User: A loop tryptophan stands out at this site on gas vesicle protein GvpFL, from Bacteroidota. How does a minibinder engage it?

Target: MITNLLYVYCISNNPLMVPSEIVSRGLKSLIFNDFNVLYKLVSESDYTENNFLDIKWLETNSRKHMGVIIAAMEFGAVIPFKFGTIFNSKTSLKKFITDYSDSLVKNFKYIKEKEEYAVKIYCDRKVLLGRMGELSKEIESLDKTIAASSPGKAYLLKSKKTALLEDEMDKICSEYGQKYYNEFSHMSVSSNTANLLMKESSGRTDTMILNATFLVSNRSSDDFIKKANDFANEDIHIGFCVETTGPWPPFNFISIKEK

Starting binder: MSSKVEVSPFKSGGGSYDLVLIIDDSSDRKVYLIIKLPPHNIKFEIELTKSMIKKLMELYPDDEELQEFLEEALRVLEEQ

A model of the two together, with the target as the first chain:
Amino acid sequence: MITNLLYVYCISNNPLMVPSEIVSRGLKSLIFNDFNVLYKLVSESDYTENNFLDIKWLETNSRKHMGVIIAAMEFGAVIPFKFGTIFNSKTSLKKFITDYSDSLVKNFKYIKEKEEYAVKIYCDRKVLLGRMGELSKEIESLDKTIAASSPGKAYLLKSKKTALLEDEMDKICSEYGQKYYNEFSHMSVSSNTANLLMKESSGRTDTMILNATFLVSNRSSDDFIKKANDFANEDIHIGFCVETTGPWPPFNFISIKEK
Amino acid sequence: MSSKVEVSPFKSGGGSYDLVLIIDDSSDRKVYLIIKLPPHNIKFEIELTKSMIKKLMELYPDDEELQEFLEEALRVLEEQ
């Protein structure tokens, strides 16, 4: 059984950060080349294939991993590590720091005084459907034509409307998703989109139309949150639910490369 | 580039987390278990070995949809 492996949470560029000020017992600090690496000692039996397949263990330990990093962010910018990143020795960790030093410096400059926010936007298509007569000129026009038609023609046109409605709702969702993304991106240093979750994966009955992350300067964070709240209050009436969370560790805006 | 990314529905713990399996049938041909912890938009990827996939099959024997997905995952990894 191999023991005294280093489970790494994050790197700080604040060498004065003390483990007892930010974390639970057992957290250690390695100060090397002006970086402060937060880690704990583990054995190889602590992080096994069986553990990674134990869903409750995964939830508990990945939340603890995130909680440690969030606590460390109170003392300055941190470069977060993925859950389960383990080094064999202090020597291998020091070699990593040496080999990636330029990348670490570049990333610290990039994330300095900035925070990551997540924005997820959903559409309740039943609510949107009820508003399509005012949101789409094509639907409004078709409704007028149906109202002026004989019963037989109206019946056929209603079938055409059903097919047109799905396409028009998709267009409206796409336009609003792009509008939201553009508005948040304008207030951000950087932005990324992620794959939209299907209803089965999200556990929700409404449709995800935006799944994005934003790197926001501390100067802009209040305005960012206010904009998110304004959208949430304004667009719920047409079926859009805006969820904004953060600040989070900047996992989505870190790129560590050798050289 | 012919790549294939499949998302298998994998039951979450009542909104406490989202757990998905992905087969990346691109040039590297890998299988991942991804855990997402709401409310943040951050994911942790765990690369699965053939041994781990077989263990998942043993842990969830009554989930027919998952079994079919895991069999496909094994097929992708064994073709390397």
């Amino acid at each position: 059984m191999i023991t005294n492996l280093l489970y790494v949470y994050c790197i700080s560029n604040n060498p004065l950060m003390v483990p007892s000020e930010i974390v639970s017992r057992g957290l250690k600090s390695l100060i090397f080349n002006d970086f402060n690496v937060l880690y704990k000692l583990v054995s190889e039996s602590d992080y096994t294939e069986n553990n990674f397949l134990d869903i409750k263990w995964l939830e508990t330990n990945s939340r603890k991993h995130m909680g440690v990093i969030i606590a460390a962010m109170e003392f300055g910018a941190v470069i977060p590590f993925k859950f389960g990143t383990i080094f064999n020795s202090k020597t291998s960790l020091k070699k990593f720091i040496t080999d990636y030093s330029d990348s670490l410096v570049k990333n610290f400059k990039y994330i300095k005084e900035k925070e990551e926010y997540a924005v997820k936007i959903y559409c309740d298509r039943k609510v949107l459907l009820g508003r399509m007569g005012e949101l789409s000129k094509e639907i409004e026009s078709l409704d007028k034509t149906i109202a002026a038609s004989s019963p037989g023609k109206a019946y056929l046109l209603k079938s055409k409307k059903t097919a047109l409605l799905e396409d028009e709702m998709d267009k409206i969702c796409s336009e609003y998703g792009q509008k939201y993304y553009n508005e948040f991106s304008h207030m951000s240093v950087s932005s990324n989109t992620a794959n939209l979750l299907m209803k089965e994966s999200s556990g929700r009955t409404d449709t995800m139309i935006l799944n994005a992350t934003f790197l926001v300067s501390n100067r802009s964070s209040d305005d960012f949150i206010k904009k998110a709240n304004d959208f949430a209050n304004e667009d719920i009436h047409i079926g859009f639910c805006v969820e904004t969370t953060g600040p989070w560790p900047p996992f989505n805006f870190i790129s560590i490369k050798e050289k | 580039m012919s790549s294939k990314v499949e998302v298998s529905p994998f039951k979450s713990g009542g909104g406490s987390y989202d757990l998905v399996l992905i087969i990346d049938d691109s040039s590297d041909r890998k299988v991942y278990l991804i855990i997402k912890l709401p409310p943040h938009n951050i994911k942790f990827e765990i690369e699965l070995t053939k041994s781990m996939i077989k263990k998942l099959m043993e842990l969830y024997p009554d989930d027919e949809e998952l079994q079919e997905f895991l069999e496909e995952a094994l097929r992708v990894l064994e073709e390397q």

Advisor: That is target W248, met by binder P39, H40 and I42. Nearby, binder N41 makes hydrogen bonds and F44 fills a largely hydrophobic patch, while the binder's first helix lies against target E49 and L53. All structures and binding outcomes here are computed, with no experiment behind them.

User: With that design as the baseline, what does F44V+L56Q do?

Advisor: Computed binding goes down sharply, and no reliable pose emerges. Binder F44, on a strand, rests against target H65, M66, F83 and F251, while helical L56 covers target L53. Valine is smaller and glutamine polar, so either could weaken the packing.

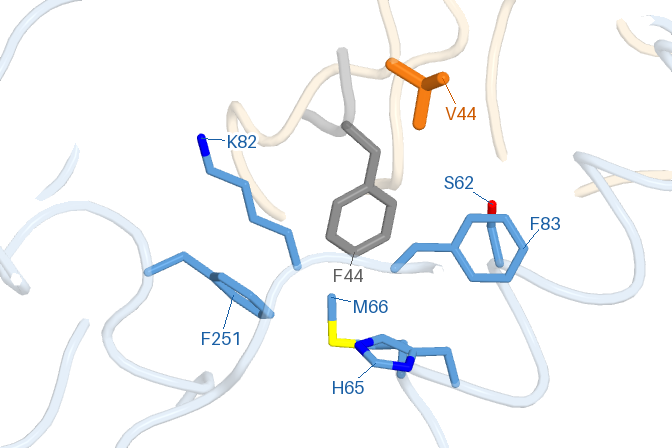
F44V near target H65, M66, F83 and F251, with the old side chain gray, the new one orange and target residues blue. Dashes in these pictures mark polar contacts in a single prediction; a bond that most other predictions lack is treated as absent in the text.

User: What about N41T+L56F?

Advisor: It is expected to hurt, and the binder's placement becomes uncertain. The loop residue N41 hydrogen-bonds to target N211, A212 and N252. Threonine may be too short to maintain that network, though the bulkier F56 could also contribute.

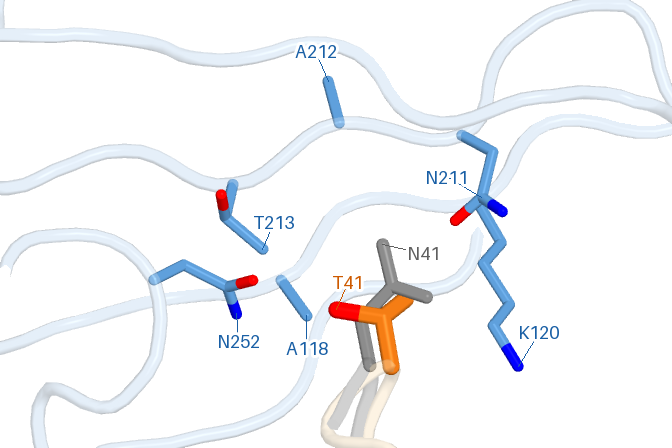
N41T beside target N211, A212 and N252.

User: And I42W alone?

Advisor: It underperforms in silico, without a dependable pose. Binder I42 fits among target M66, W248 and F251, where an indole ring probably lacks room.

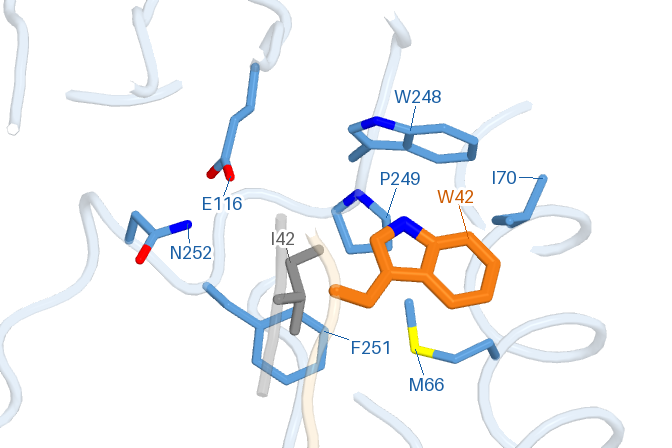
I42W among target M66, W248 and F251.

User: How does K36R+F44Y fare?

Advisor: It is predicted to impair binding severely, leaving the complex unresolved. Binder K36 only grazes target L197, and arginine keeps its charge. I suspect tyrosine's hydroxyl suits the patch around target F83 poorly, but the swaps are not separated.

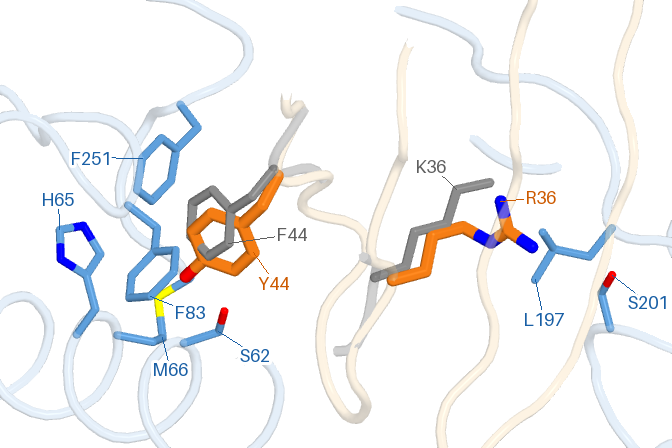
F44Y and K36R with target H65, F83, L197 and F251.

User: What happens with S16H+M52H?

Advisor: Computed binding drops steeply, and no trustworthy pose remains. Binder S16 bonds to target R63 through its backbone, and M52 lies against target E49 and L53. A rigid, polar histidine may replace that flexible, greasy methionine badly, or disturb the loop at 16.

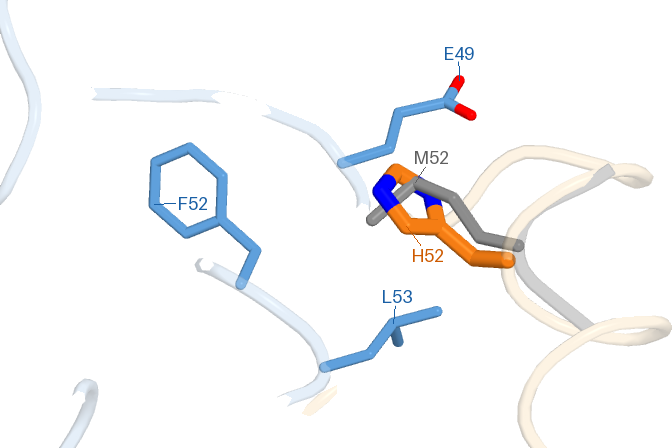
M52H overlaid on the baseline pose, near target E49, F52 and L53.

User: And D18Q+H40S?

Advisor: This candidate is expected to enhance affinity greatly and becomes the baseline. Binder S40 keeps the contact with target W248, gives up M66 and adds a backbone hydrogen bond to K120. Binder L37 now reaches target M66, and N41 also bonds to K120, although binder S16 loses its bond to target R63. The smaller serine may let the loop settle. Q18 makes no lasting contact, but removing aspartate's charge could matter too.

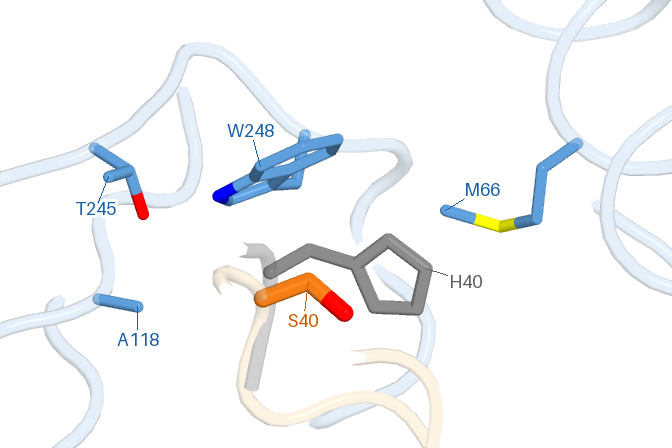
H40S near target M66, A118, T245 and W248.

User: What does S40P do from there?

Advisor: It is expected to hurt badly, with no credible pose. Following binder P38 and P39, another proline probably locks the loop out of the shape that meets target K120 and W248.

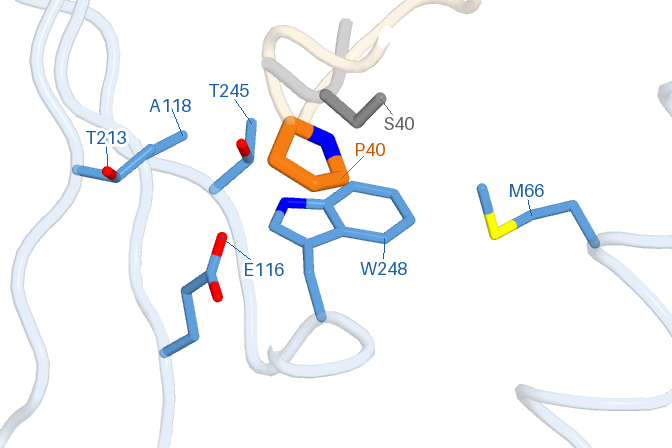
S40P near target A118, T245 and W248.

User: How about K36L+I46Q?

Advisor: It underperforms heavily in silico, and the docking is unclear. Binder K36 now rests on target L197, and strand residue I46 on target F52 and L58. A polar amide plausibly suits those hydrophobic partners poorly, though losing the lysine may contribute.

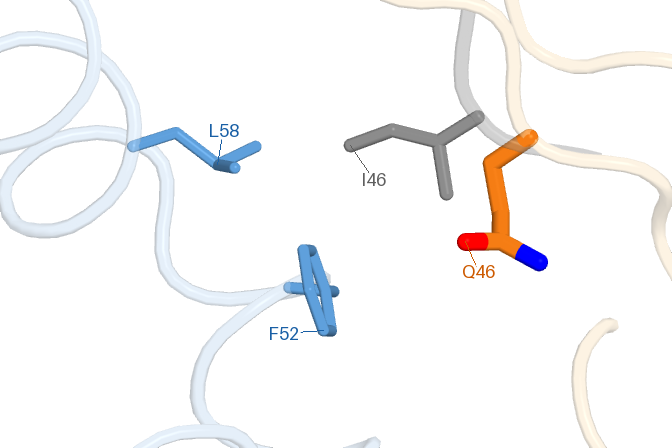
I46Q overlaid on the baseline pose, beside target F52 and L58.

User: And F10Y+T49S, both in loops?

Advisor: Computed binding goes down. Binder F10 lies against target I55, which tyrosine merely brushes, while position 49 stays at the fringe of target E49. The looser hydrophobic contact is the likelier cause.

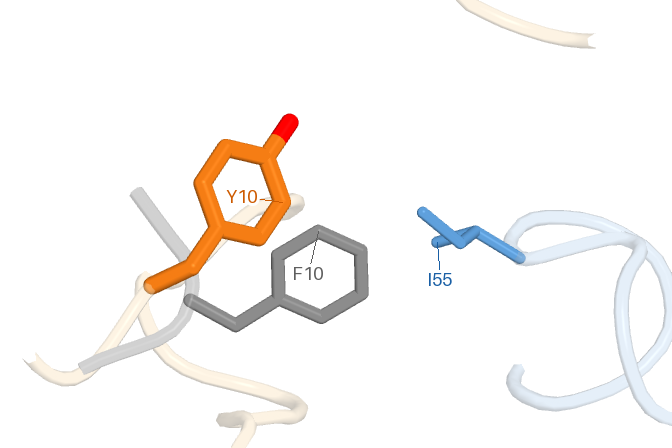
F10Y beside target I55.

User: What of F10G+L33K?

Advisor: It is expected to reduce affinity greatly, and no pose is convincing. Glycine removes the ring covering target I55, while lysine puts a charge on a binder strand bordering target F52 and L58. Either could spoil this hydrophobic edge.

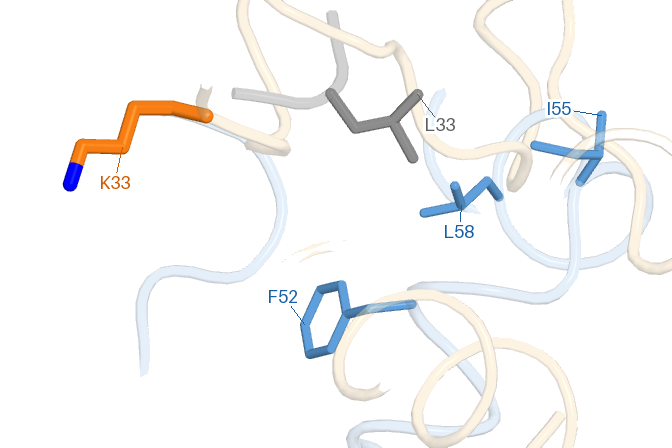
L33K overlaid on the baseline pose, near target F52, I55 and L58.

User: And F10Y+L37G?

Advisor: A large fall in computed binding follows, with placement uncertain. Binder L37 sits against target S62, R63 and M66, and glycine offers no side chain there. F10Y belonged to a milder loss earlier, which points toward position 37 without isolating it.

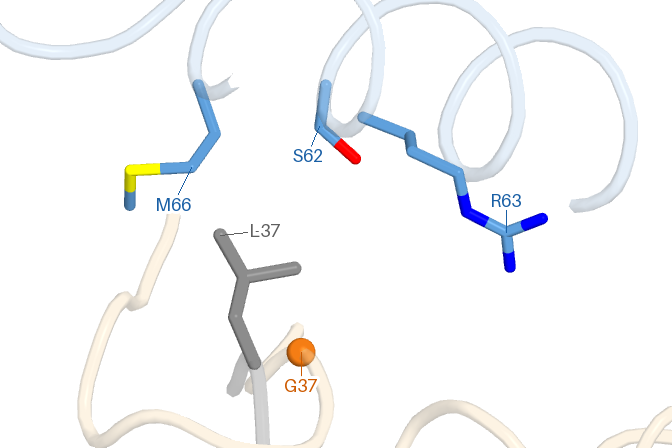
L37G beside target S62, R63 and M66.

User: What about L37K+L59I?

Advisor: The pair is predicted to impair binding strongly and yields no settled pose. Lysine would bring a positive charge next to target R63 and the nonpolar M66. That seems more disruptive than changing binder L59, which only skims target L53.

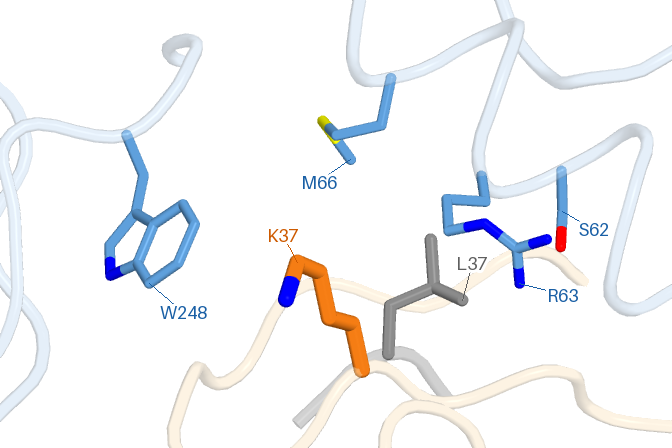
L37K near target S62, R63, M66 and W248.

User: And L37F alone?

Advisor: It outperforms in silico and is carried forward. Binder F37 meets the same target S62, R63 and M66, probably covering them more fully with its broad ring. Neighbors adjust: binder S16 bonds to target R63, and Y17 shifts from target I55 toward E59 and S62, while binder P38 loses its bond to R63.

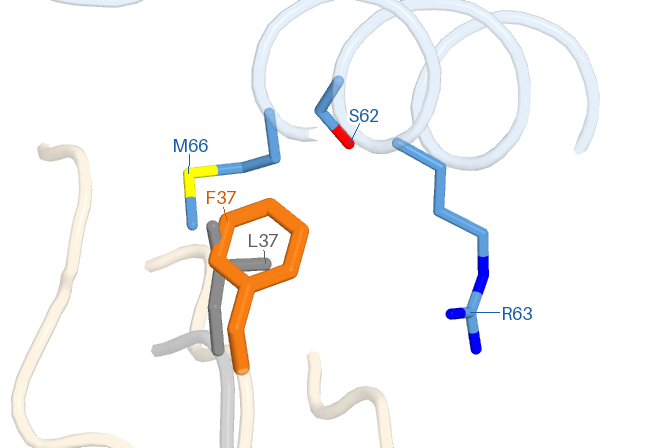
L37F against target S62, R63 and M66.

User: How does Y17D+L56I compare?

Advisor: It is expected to hurt. Binder Y17 lies along target E59 and R63, hydrogen-bonding to S62 and the E59 backbone. Aspartate abandons these and just grazes target S201. Binder Q18 picks up bonds to target S62 and R63, apparently without compensating. Binder I56 still meets target L53, so the lost tyrosine looks more important.

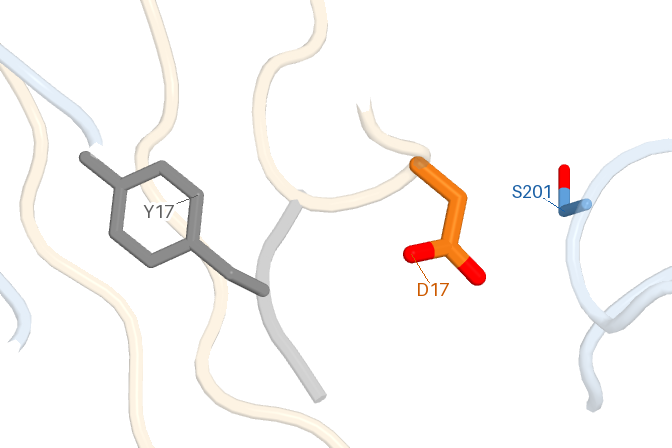
Y17D near target S201, with the old binder overlaid on the new pose.

User: What about S40E+F44W?

Advisor: Computed binding falls a long way, with no reliable pose. Glutamate adds bulk and charge beside target W248, and tryptophan may overfill the space by target F83 and F251. Their shares cannot be told apart.

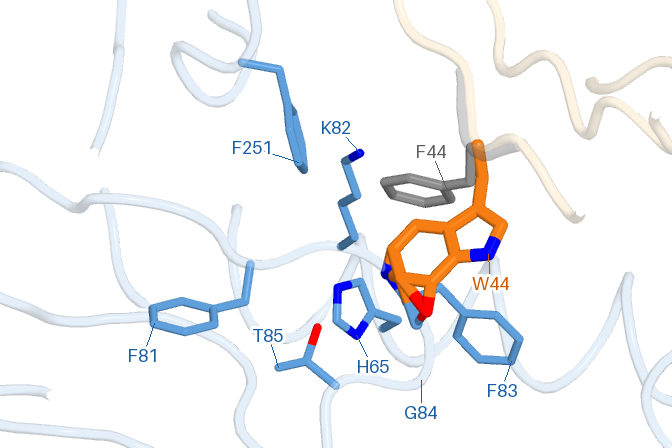
F44W among target H65, K82, F83 and F251.

User: And F10M+L59W?

Advisor: It is expected to reduce affinity. Binder M10 still contacts target I55, and W59 gains packing against target N50 and L53. The contacts don't explain this loss.

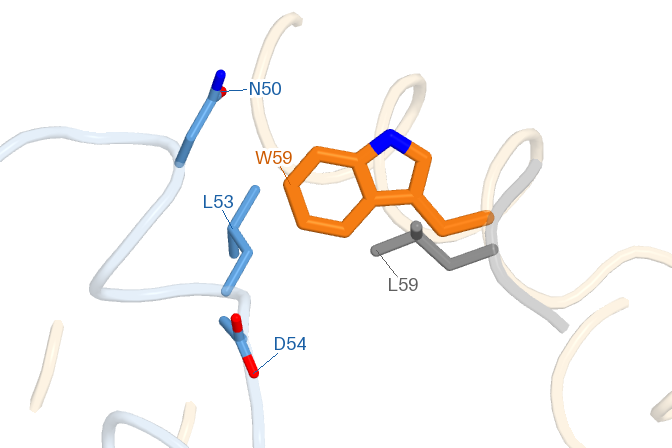
L59W near target N50, L53 and D54.

User: What does I42L+I46E do?

Advisor: It underperforms by a wide margin in silico, leaving the pose undetermined. Leucine changes the branching that fits against target M66, W248, P249 and F251. Glutamate places a charge against target F52, plausibly the greater cost.

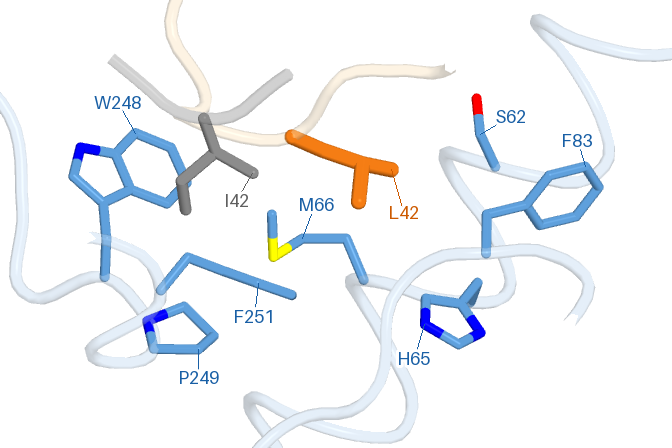
I42L among target M66, W248, P249 and F251.

User: And S12T+M52F?

Advisor: It is predicted to improve binding and becomes the baseline. Binder F52 keeps methionine's contacts with target E49 and L53 and adds the target's own F52, while binder L59 settles onto target L53. Binder T12 only brushes target E59, and Y17 loses its bond to that residue's backbone. The added aromatic packing is the likelier source of the gain, though it is not isolated.

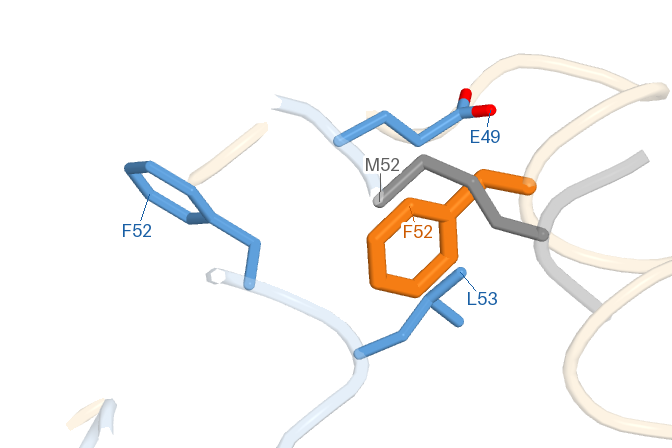
M52F against target E49, F52 and L53.

User: Which design is best overall?

Advisor: The one carrying S12T+D18Q+L37F+H40S+M52F. Its modelled interface is confident, and its predicted binding is far better than the start's.

Final binder: MSSKVEVSPFKTGGGSYQLVLIIDDSSDRKVYLIIKFPPSNIKFEIELTKSFIKKLMELYPDDEELQEFLEEALRVLEEQ

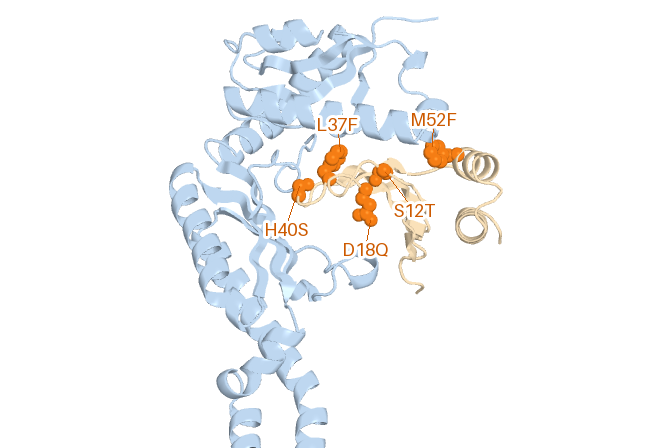
The final complex, with the target pale blue, the binder pale orange and side chains that differ from the start as orange spheres.

User: So what does this target want from a binder?

Advisor: The predictions favor hydrophobic side chains of well-matched size. Binder F44 and I42 fill the region around target M66, F83, W248 and F251, and F37 covers target S62, R63 and M66. Binder F10 meets target I55, while I46 and F52 meet target F52, with the binder's helix also covering target L53.

The favored polar contacts come from binder N41 to target K120, N211 and T213, from Y17 to target S62, and from K55, which forms a salt bridge with target E49. A small serine suits binder position 40.

The predictions disfavor proline at binder position 40 and tryptophan at 42. Less certainly, since those swaps come in pairs, they argue against replacing F10, Y17, N41 or F44, putting glycine or lysine at 37, or placing polar or charged side chains at 46 and 52.